Reshaping a helical minibinder against a phytase-like protein

The binder covered a surface made mostly of loops, with a few helical residues, where exposed nonpolar side chains lay among charged ones, chiefly lysines and arginines. This surface belonged to a bacterial phytase-like domain-containing protein, and the 66-residue binder faced it with its second and third helices. All structures and binding effects described here were computed, not measured.

Target sequence: MKKLALFVFIPSIAMAHTYTSSSFHEELGTIKTPEKTLNLSVGIGSGAFHHQNDPADIFYTVTDRGPNIDCGDSPKILGLSYCSKGKVFPVPNFSPTVYRLQLSENNKSSAKILDKIPLKTQSGKLASGISNPNTEMAYDINKNLLKYDVNGFDTEALVVTQAGEFYLADEYGPSIVYADQNGVIKNRFVPKGVKSELNGADYTVTENLPAELRNRQLNRGFEALALSKDEKTLFFMLQSPYKPEKRTVTLYSMDIQSQTINGQWLYELDTPDTFVKDNAKKTRVQNDVKISEIATVGDNELIVLERISKTTKFYKIKLEPNTTEKTVNKELIVNTDDLDKFPTKIEGLAIISPQEWILVNDNDFGIDGDKTRIIRLSLQDK

Starting binder: DEEEDLELIAALPGMPVDEQFNVIKKVLHRMADRASDRGDHAEAEALYDARIAVYALQKRVWELEA

In silico complex, binder last:
Amino acid sequence: MKKLALFVFIPSIAMAHTYTSSSFHEELGTIKTPEKTLNLSVGIGSGAFHHQNDPADIFYTVTDRGPNIDCGDSPKILGLSYCSKGKVFPVPNFSPTVYRLQLSENNKSSAKILDKIPLKTQSGKLASGISNPNTEMAYDINKNLLKYDVNGFDTEALVVTQAGEFYLADEYGPSIVYADQNGVIKNRFVPKGVKSELNGADYTVTENLPAELRNRQLNRGFEALALSKDEKTLFFMLQSPYKPEKRTVTLYSMDIQSQTINGQWLYELDTPDTFVKDNAKKTRVQNDVKISEIATVGDNELIVLERISKTTKFYKIKLEPNTTEKTVNKELIVNTDDLDKFPTKIEGLAIISPQEWILVNDNDFGIDGDKTRIIRLSLQDK
Amino acid sequence: DEEEDLELIAALPGMPVDEQFNVIKKVLHRMADRASDRGDHAEAEALYDARIAVYALQKRVWELEA
Repeated sequence: MKKLALFVFIPSIAMAHTYTSSSFHEELGTIKTPEKTLNLSVGIGSGAFHHQNDPADIFYTVTDRGPNIDCGDSPKILGLSYCSKGKVFPVPNFSPTVYRLQLSENNKSSAKILDKIPLKTQSGKLASGISNPNTEMAYDINKNLLKYDVNGFDTEALVVTQAGEFYLADEYGPSIVYADQNGVIKNRFVPKGVKSELNGADYTVTENLPAELRNRQLNRGFEALALSKDEKTLFFMLQSPYKPEKRTVTLYSMDIQSQTINGQWLYELDTPDTFVKDNAKKTRVQNDVKISEIATVGDNELIVLERISKTTKFYKIKLEPNTTEKTVNKELIVNTDDLDKFPTKIEGLAIISPQEWILVNDNDFGIDGDKTRIIRLSLQDK
Repeated sequence: DEEEDLELIAALPGMPVDEQFNVIKKVLHRMADRASDRGDHAEAEALYDARIAVYALQKRVWELEA
């Protein structure tokens, strides 16, 4: 009789990435219309950053331009139509603000606010989030047209230097903003041809960015900013291609000391059908796929966030020298569809270590009742 | 001021196309600011809207030149 060989199949246990989540809440105010009441909270999660020389529980975030409502959405949100095109700003004096935060032990409770640093001009005038001439019209809650503001910023990302100074991605120019440790704006780097839009600014305006950036889609400016580990280079990119049906976005590098563009690469976005949870809700189009952040993880190595609303994909890229003819290779590290009950609208990424990331979502200032989540993601080796 | 704007308009034919667009946008913006300062919000809105439309045309020209 032949001996029967017993095969024991031990299924391999794939190590899953894990995360913890805590709530963050800071009241901004209450807005009442004849039909609606809005309870607003500060949206801190447009960008995040961790400095490699800081303690592992310290990180930064930045707000965007403040609470804003598409004119077309004003009947639903405010109870009546305020305007046909543009945006309503319920808190028009809101100042874009850098937060310095301390994560609670194991992220069990709300992070502690260590500093709030609003952007300001050299004379101490606070910045606003109000539109400039190359964006869209802005209205207050009384249906009055708001005048354009040269000190208006829509900040979407930040990095922090060893000296505690800030570089910020701004959607409105689009621009890169340089501010000191107190949030005093020193320089605004804009595309060639944009400086005249900022006449009268109480800060230096430098036209060093490529002129083609003037062609960005409305509300599709810079969303992504990273700092090299040696702090000599900024990396940045637009949220979207210049045309809504396209998939390629240029990634630029700037030498900080010389203020010159010294590199560029082509990044290719995924097709919208690959965002499965978003497409289950409604059919998505190519322009819905957005870059929401980049972060340095190594020498010429970046994490890139591609998202719609529900799904965020984290890609690792390596920026090779002397390649300009094809898109960069990208490696999927995390898809949030694989994580149970993961928060939506991820826009902030702070790299603590290769395996430990802090993430923050965009709560839209609580307009729809969304809450800010601070997430600690622990990556598992393959 | 208004006199400076008229001088800029008169100089338009001699300018490169991109500078022509920038002058037209600048004049529309300053007209809108003056209307807003007078409290004429309907006029200001129309002039800002016209500036946005001129910018959209300028972007079309950049696309064609590329």

Each step was compared with the reference, the best design up to that point. Residues numbered up to 66 are the binder's, and all higher numbers are the target's.

The first step, D18V with E45D, ranked lower than the starting design. Binder D18 had formed a salt bridge with target R214, while E45 had rested against M137 and hydrogen-bonded to Y139. Valine has no charge and aspartate has less reach than glutamate, so either change could have cost contacts, but the variant could not be placed reliably on the target.

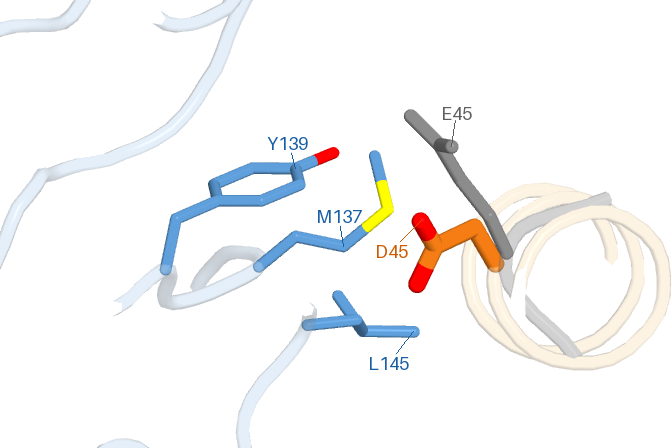
E45D is laid onto the earlier design's pose, with the old side chain gray, the new one orange and target M137, Y139 and L145 blue. These views use one predicted model apiece and draw its polar contacts as dashes; some don't hold up in repeat predictions, and the text doesn't count them.

With E45Y and R51H, both in helix 3, computed binding went down. R51 had lain against target P133 and paired with E197, a salt bridge that the shorter, mostly neutral histidine would be unlikely to keep. Tyrosine may also have been too bulky at position 45, although no dependable model of the complex emerged to test either idea.

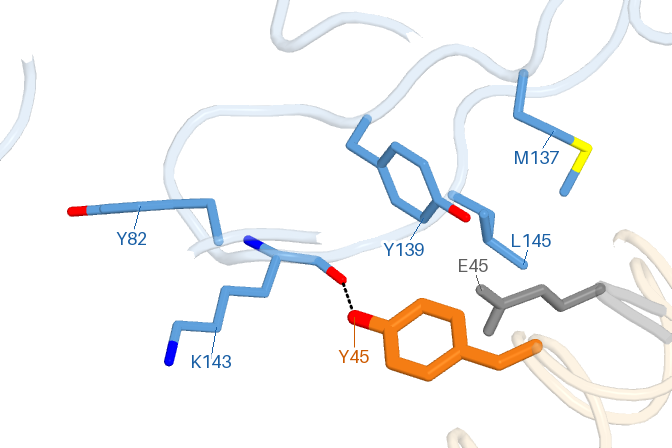
E45Y is shown with target Y82, M137, Y139, K143 and L145.

Combining I52F with Y55R was predicted to be damaging. I52 had only grazed the target loop around T135, whereas Y55 had leaned on N134 and hydrogen-bonded to R216 and the backbone of R214. Exchanging that ring for a positive charge near target arginines was plausibly unfavorable, but the variant's placement was uncertain and phenylalanine may have contributed.

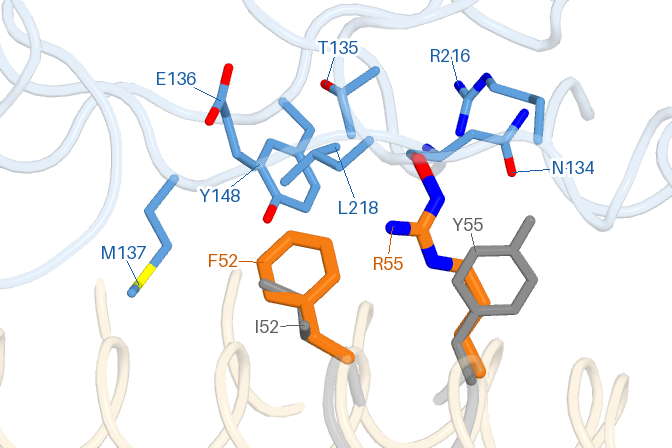
I52F and Y55R appear with target N134 through M137, Y148, R216 and L218.

The step pairing K26E with K59R ranked far higher and became the reference. K59 had touched target N215 and hydrogen-bonded to the backbone of R216. Arginine, whose broad tip offers more hydrogen-bond donors, bonded to the backbones of R214 and R216 and lay against L218. The gain came although R216's like charge remained close and binder D18 lost its bridge to R214. Position 26 made no lasting contact either way, so R59 seemed the likelier cause, though E26 might have helped by making the binder more negative.

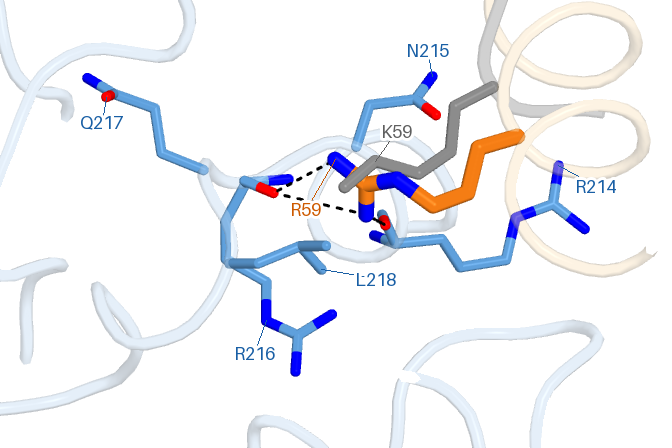
K59R is shown beside target residues R214 through L218.

K25Q and E45I were predicted to be tolerated, ranking about level with the reference, and were not kept. Position 25 traded its salt bridge with target E197 for a hydrogen bond to N134. Isoleucine at 45 gave up the bond to Y139 but packed against L145 as well as M137. These gains, with shifts elsewhere in the interface, apparently balanced the losses.

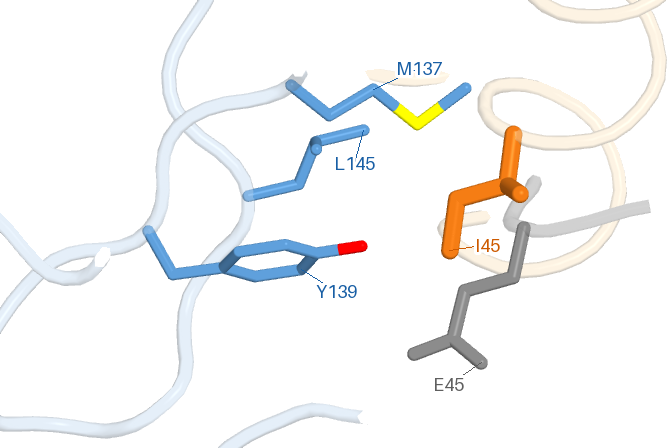
E45I is drawn with target M137, Y139 and L145.

After D37A and E63K, computed binding went down. D37 had formed a salt bridge with target K147, and E63 with K243. Alanine made no persistent contact, and the new lysine settled against N215. Removing acids that faced target lysines offered a likely explanation, without showing which mattered more.

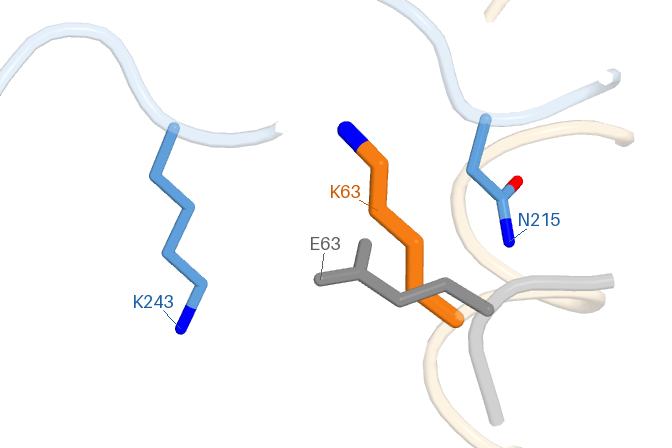
E63K appears with target N215 and K243.

D37Y with W62E was predicted to be severely damaging. The pair removed the acidic partner of target K147 and the broad tryptophan ring that had covered R214. Glutamate might in principle pair with that arginine, but it cannot supply the same packing surface. No trustworthy bound arrangement was found, so this reading rested on the old contacts alone.

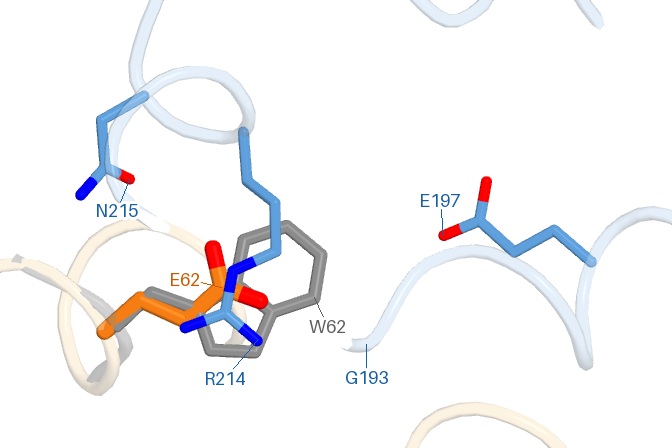
W62E is laid onto the earlier design's pose beside target G193, E197, R214 and N215.

The variant carrying D33E and I52V ranked far lower. The longer acid at 33 made fuller contact with target K147, while valine lost isoleucine's packing against T135 and E136 and merely brushed P133 and N134. Binder E45 also switched its hydrogen bond from Y139 to S84. Such modest changes did not readily explain so large a fall.

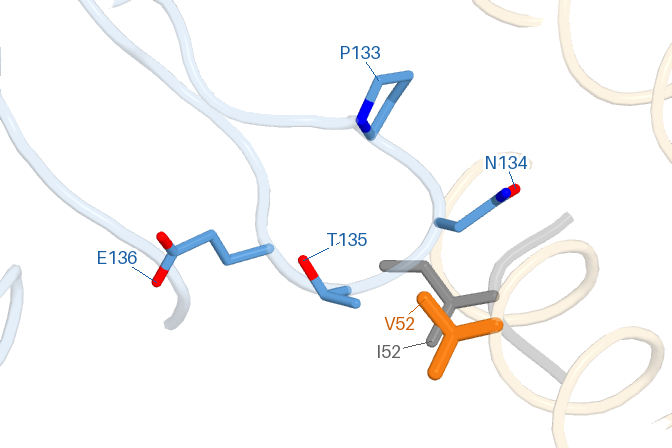
I52V is shown with target P133, N134, T135 and E136.

When D33I was paired with E45F, computed binding went down sharply. D33 had been only marginally in contact with target K147, while E45 had engaged M137 and Y139. The variant had no well-defined position on the target. Since isoleucine at 45 had been tolerated and tyrosine had accompanied a decline, an aromatic ring may have fitted poorly there, though losing the acid near K147 could also have mattered.

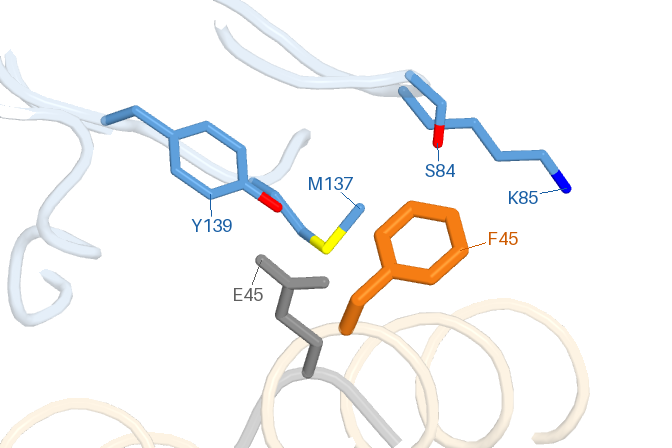
E45F is drawn with target S84, K85, M137 and Y139.

H29W and E63Y together ranked lower. Tryptophan kept histidine's contact with target P133 but exchanged Y148 for V150. Tyrosine at 63 gave up the K243 salt bridge to rest on N215 and hydrogen-bond to its backbone. Contacts gained elsewhere, including a restored bridge from binder D18 to R214, evidently did not compensate.

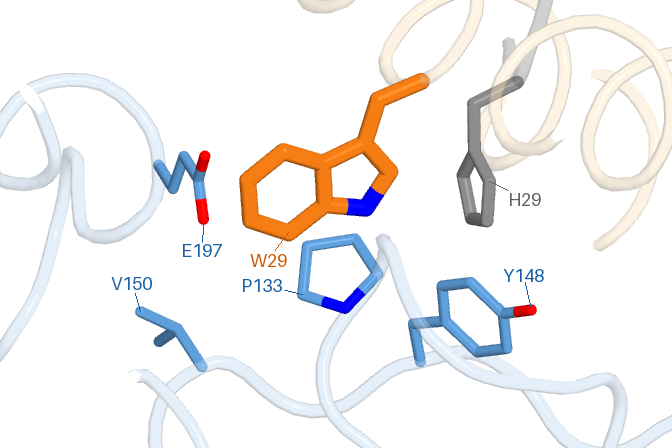
H29W appears with target P133, Y148, V150 and E197.

The pairing of I52Y with E63Y was predicted to be tolerated, leaving the reference unchanged. Y63 again engaged target N215, and Y52 only skimmed N134, T135 and L218, where isoleucine had packed against T135 and E136. The K243 bridge therefore looked replaceable, which pointed to W29 as the likelier liability in the preceding step. Nor did close packing at 52 appear essential.

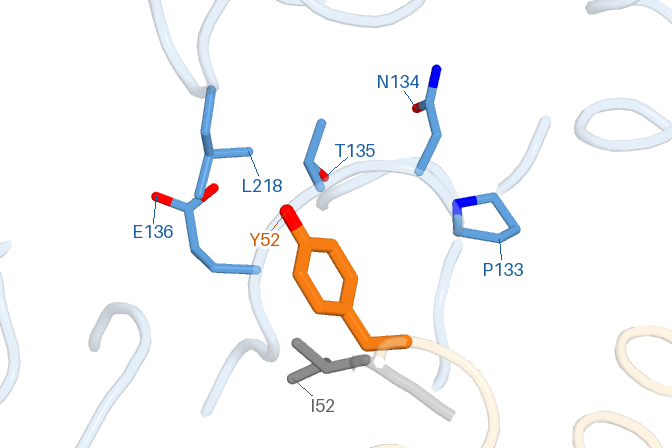
I52Y is shown with target P133 through E136 and L218.

With S36I and H41Y, computed binding went up, and both substitutions joined the reference. Neither original residue had held a stable contact. Isoleucine now lay against target L145 and K147, and tyrosine reached N144. The larger side chains probably helped by extending the interface along this loop, although their separate shares were unknown.

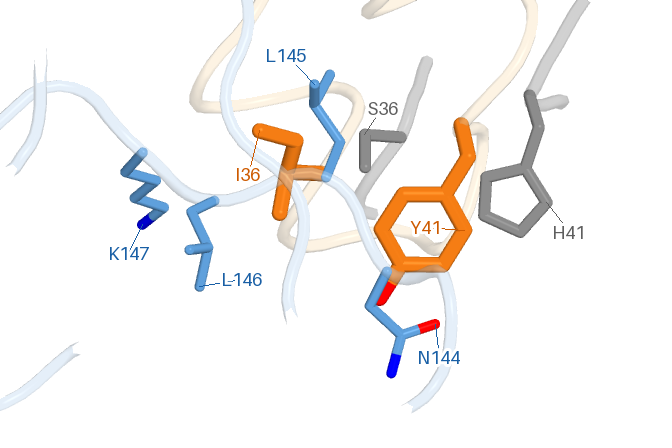
S36I and H41Y are drawn with target N144, L145, L146 and K147.

H29L with I52R was predicted to be advantageous and was carried forward. Leucine preserved histidine's contact with target Y148 using a wholly nonpolar side chain. Arginine hydrogen-bonded to the backbone of P133 and stretched across N134, T135 and M137, which may have outweighed its closeness to the positive K85. Meanwhile, binder Y41 gained a hydrogen bond to N144 and R51 lost its packing against P133. Neither substitution could be credited alone.

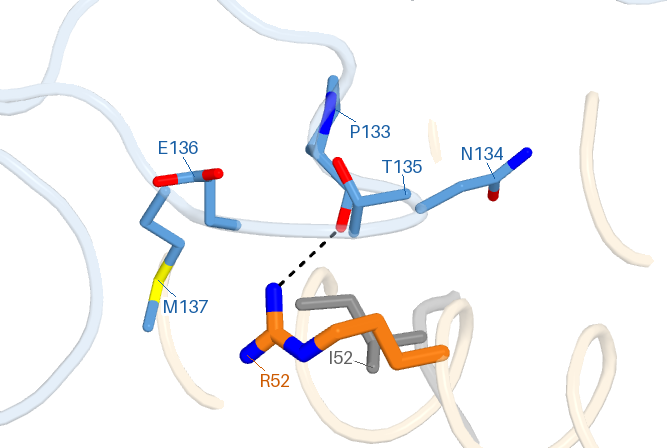
I52R appears beside target residues P133 through M137.

The best design overall carried K26E, H29L, S36I, H41Y, I52R and K59R. It ranked far higher than the start, and its interface was predicted with confidence.

Final binder: DEEEDLELIAALPGMPVDEQFNVIKEVLLRMADRAIDRGDYAEAEALYDARRAVYALQRRVWELEA

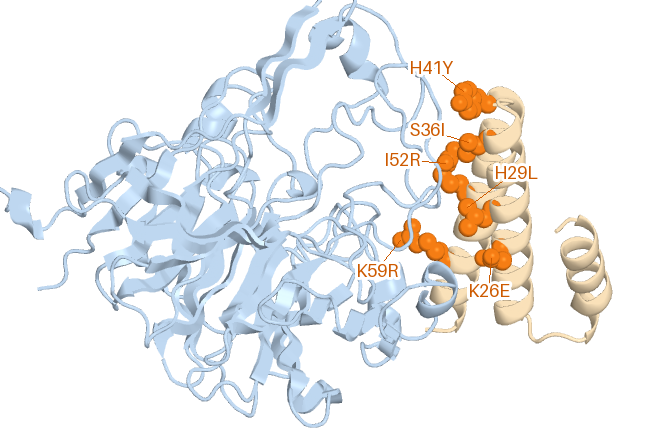
The whole final complex shows the target in pale blue and the binder in pale orange, with side chains that differ from the start as orange spheres.

The predictions favored a binder that packed against the target's loops and hydrogen-bonded to their exposed backbone. Arginine suited positions 59 and 52, reaching backbone around R216 and at P133 despite nearby positive charges. Aliphatic residues at 29 and 36 and tyrosines at 41 and 48 covered the patch around M137, N144, L145 and Y148, while aromatic Y55 and W62 rested on N134 and R214. Charge pairing completed the interface: acids at 37, 49 and, less critically, 63 met target lysines, and K25 and R51 met E197.

The predictions disfavored designs that removed the acid at 37, put histidine at 51, replaced the rings at 55 or 62 with charges, or placed tryptophan at 29. Aspartate or an aromatic at 45, valine or phenylalanine at 52, and changes at 18 or 33 also accompanied declines. Because substitutions always came in pairs, each single-position preference remained an inference.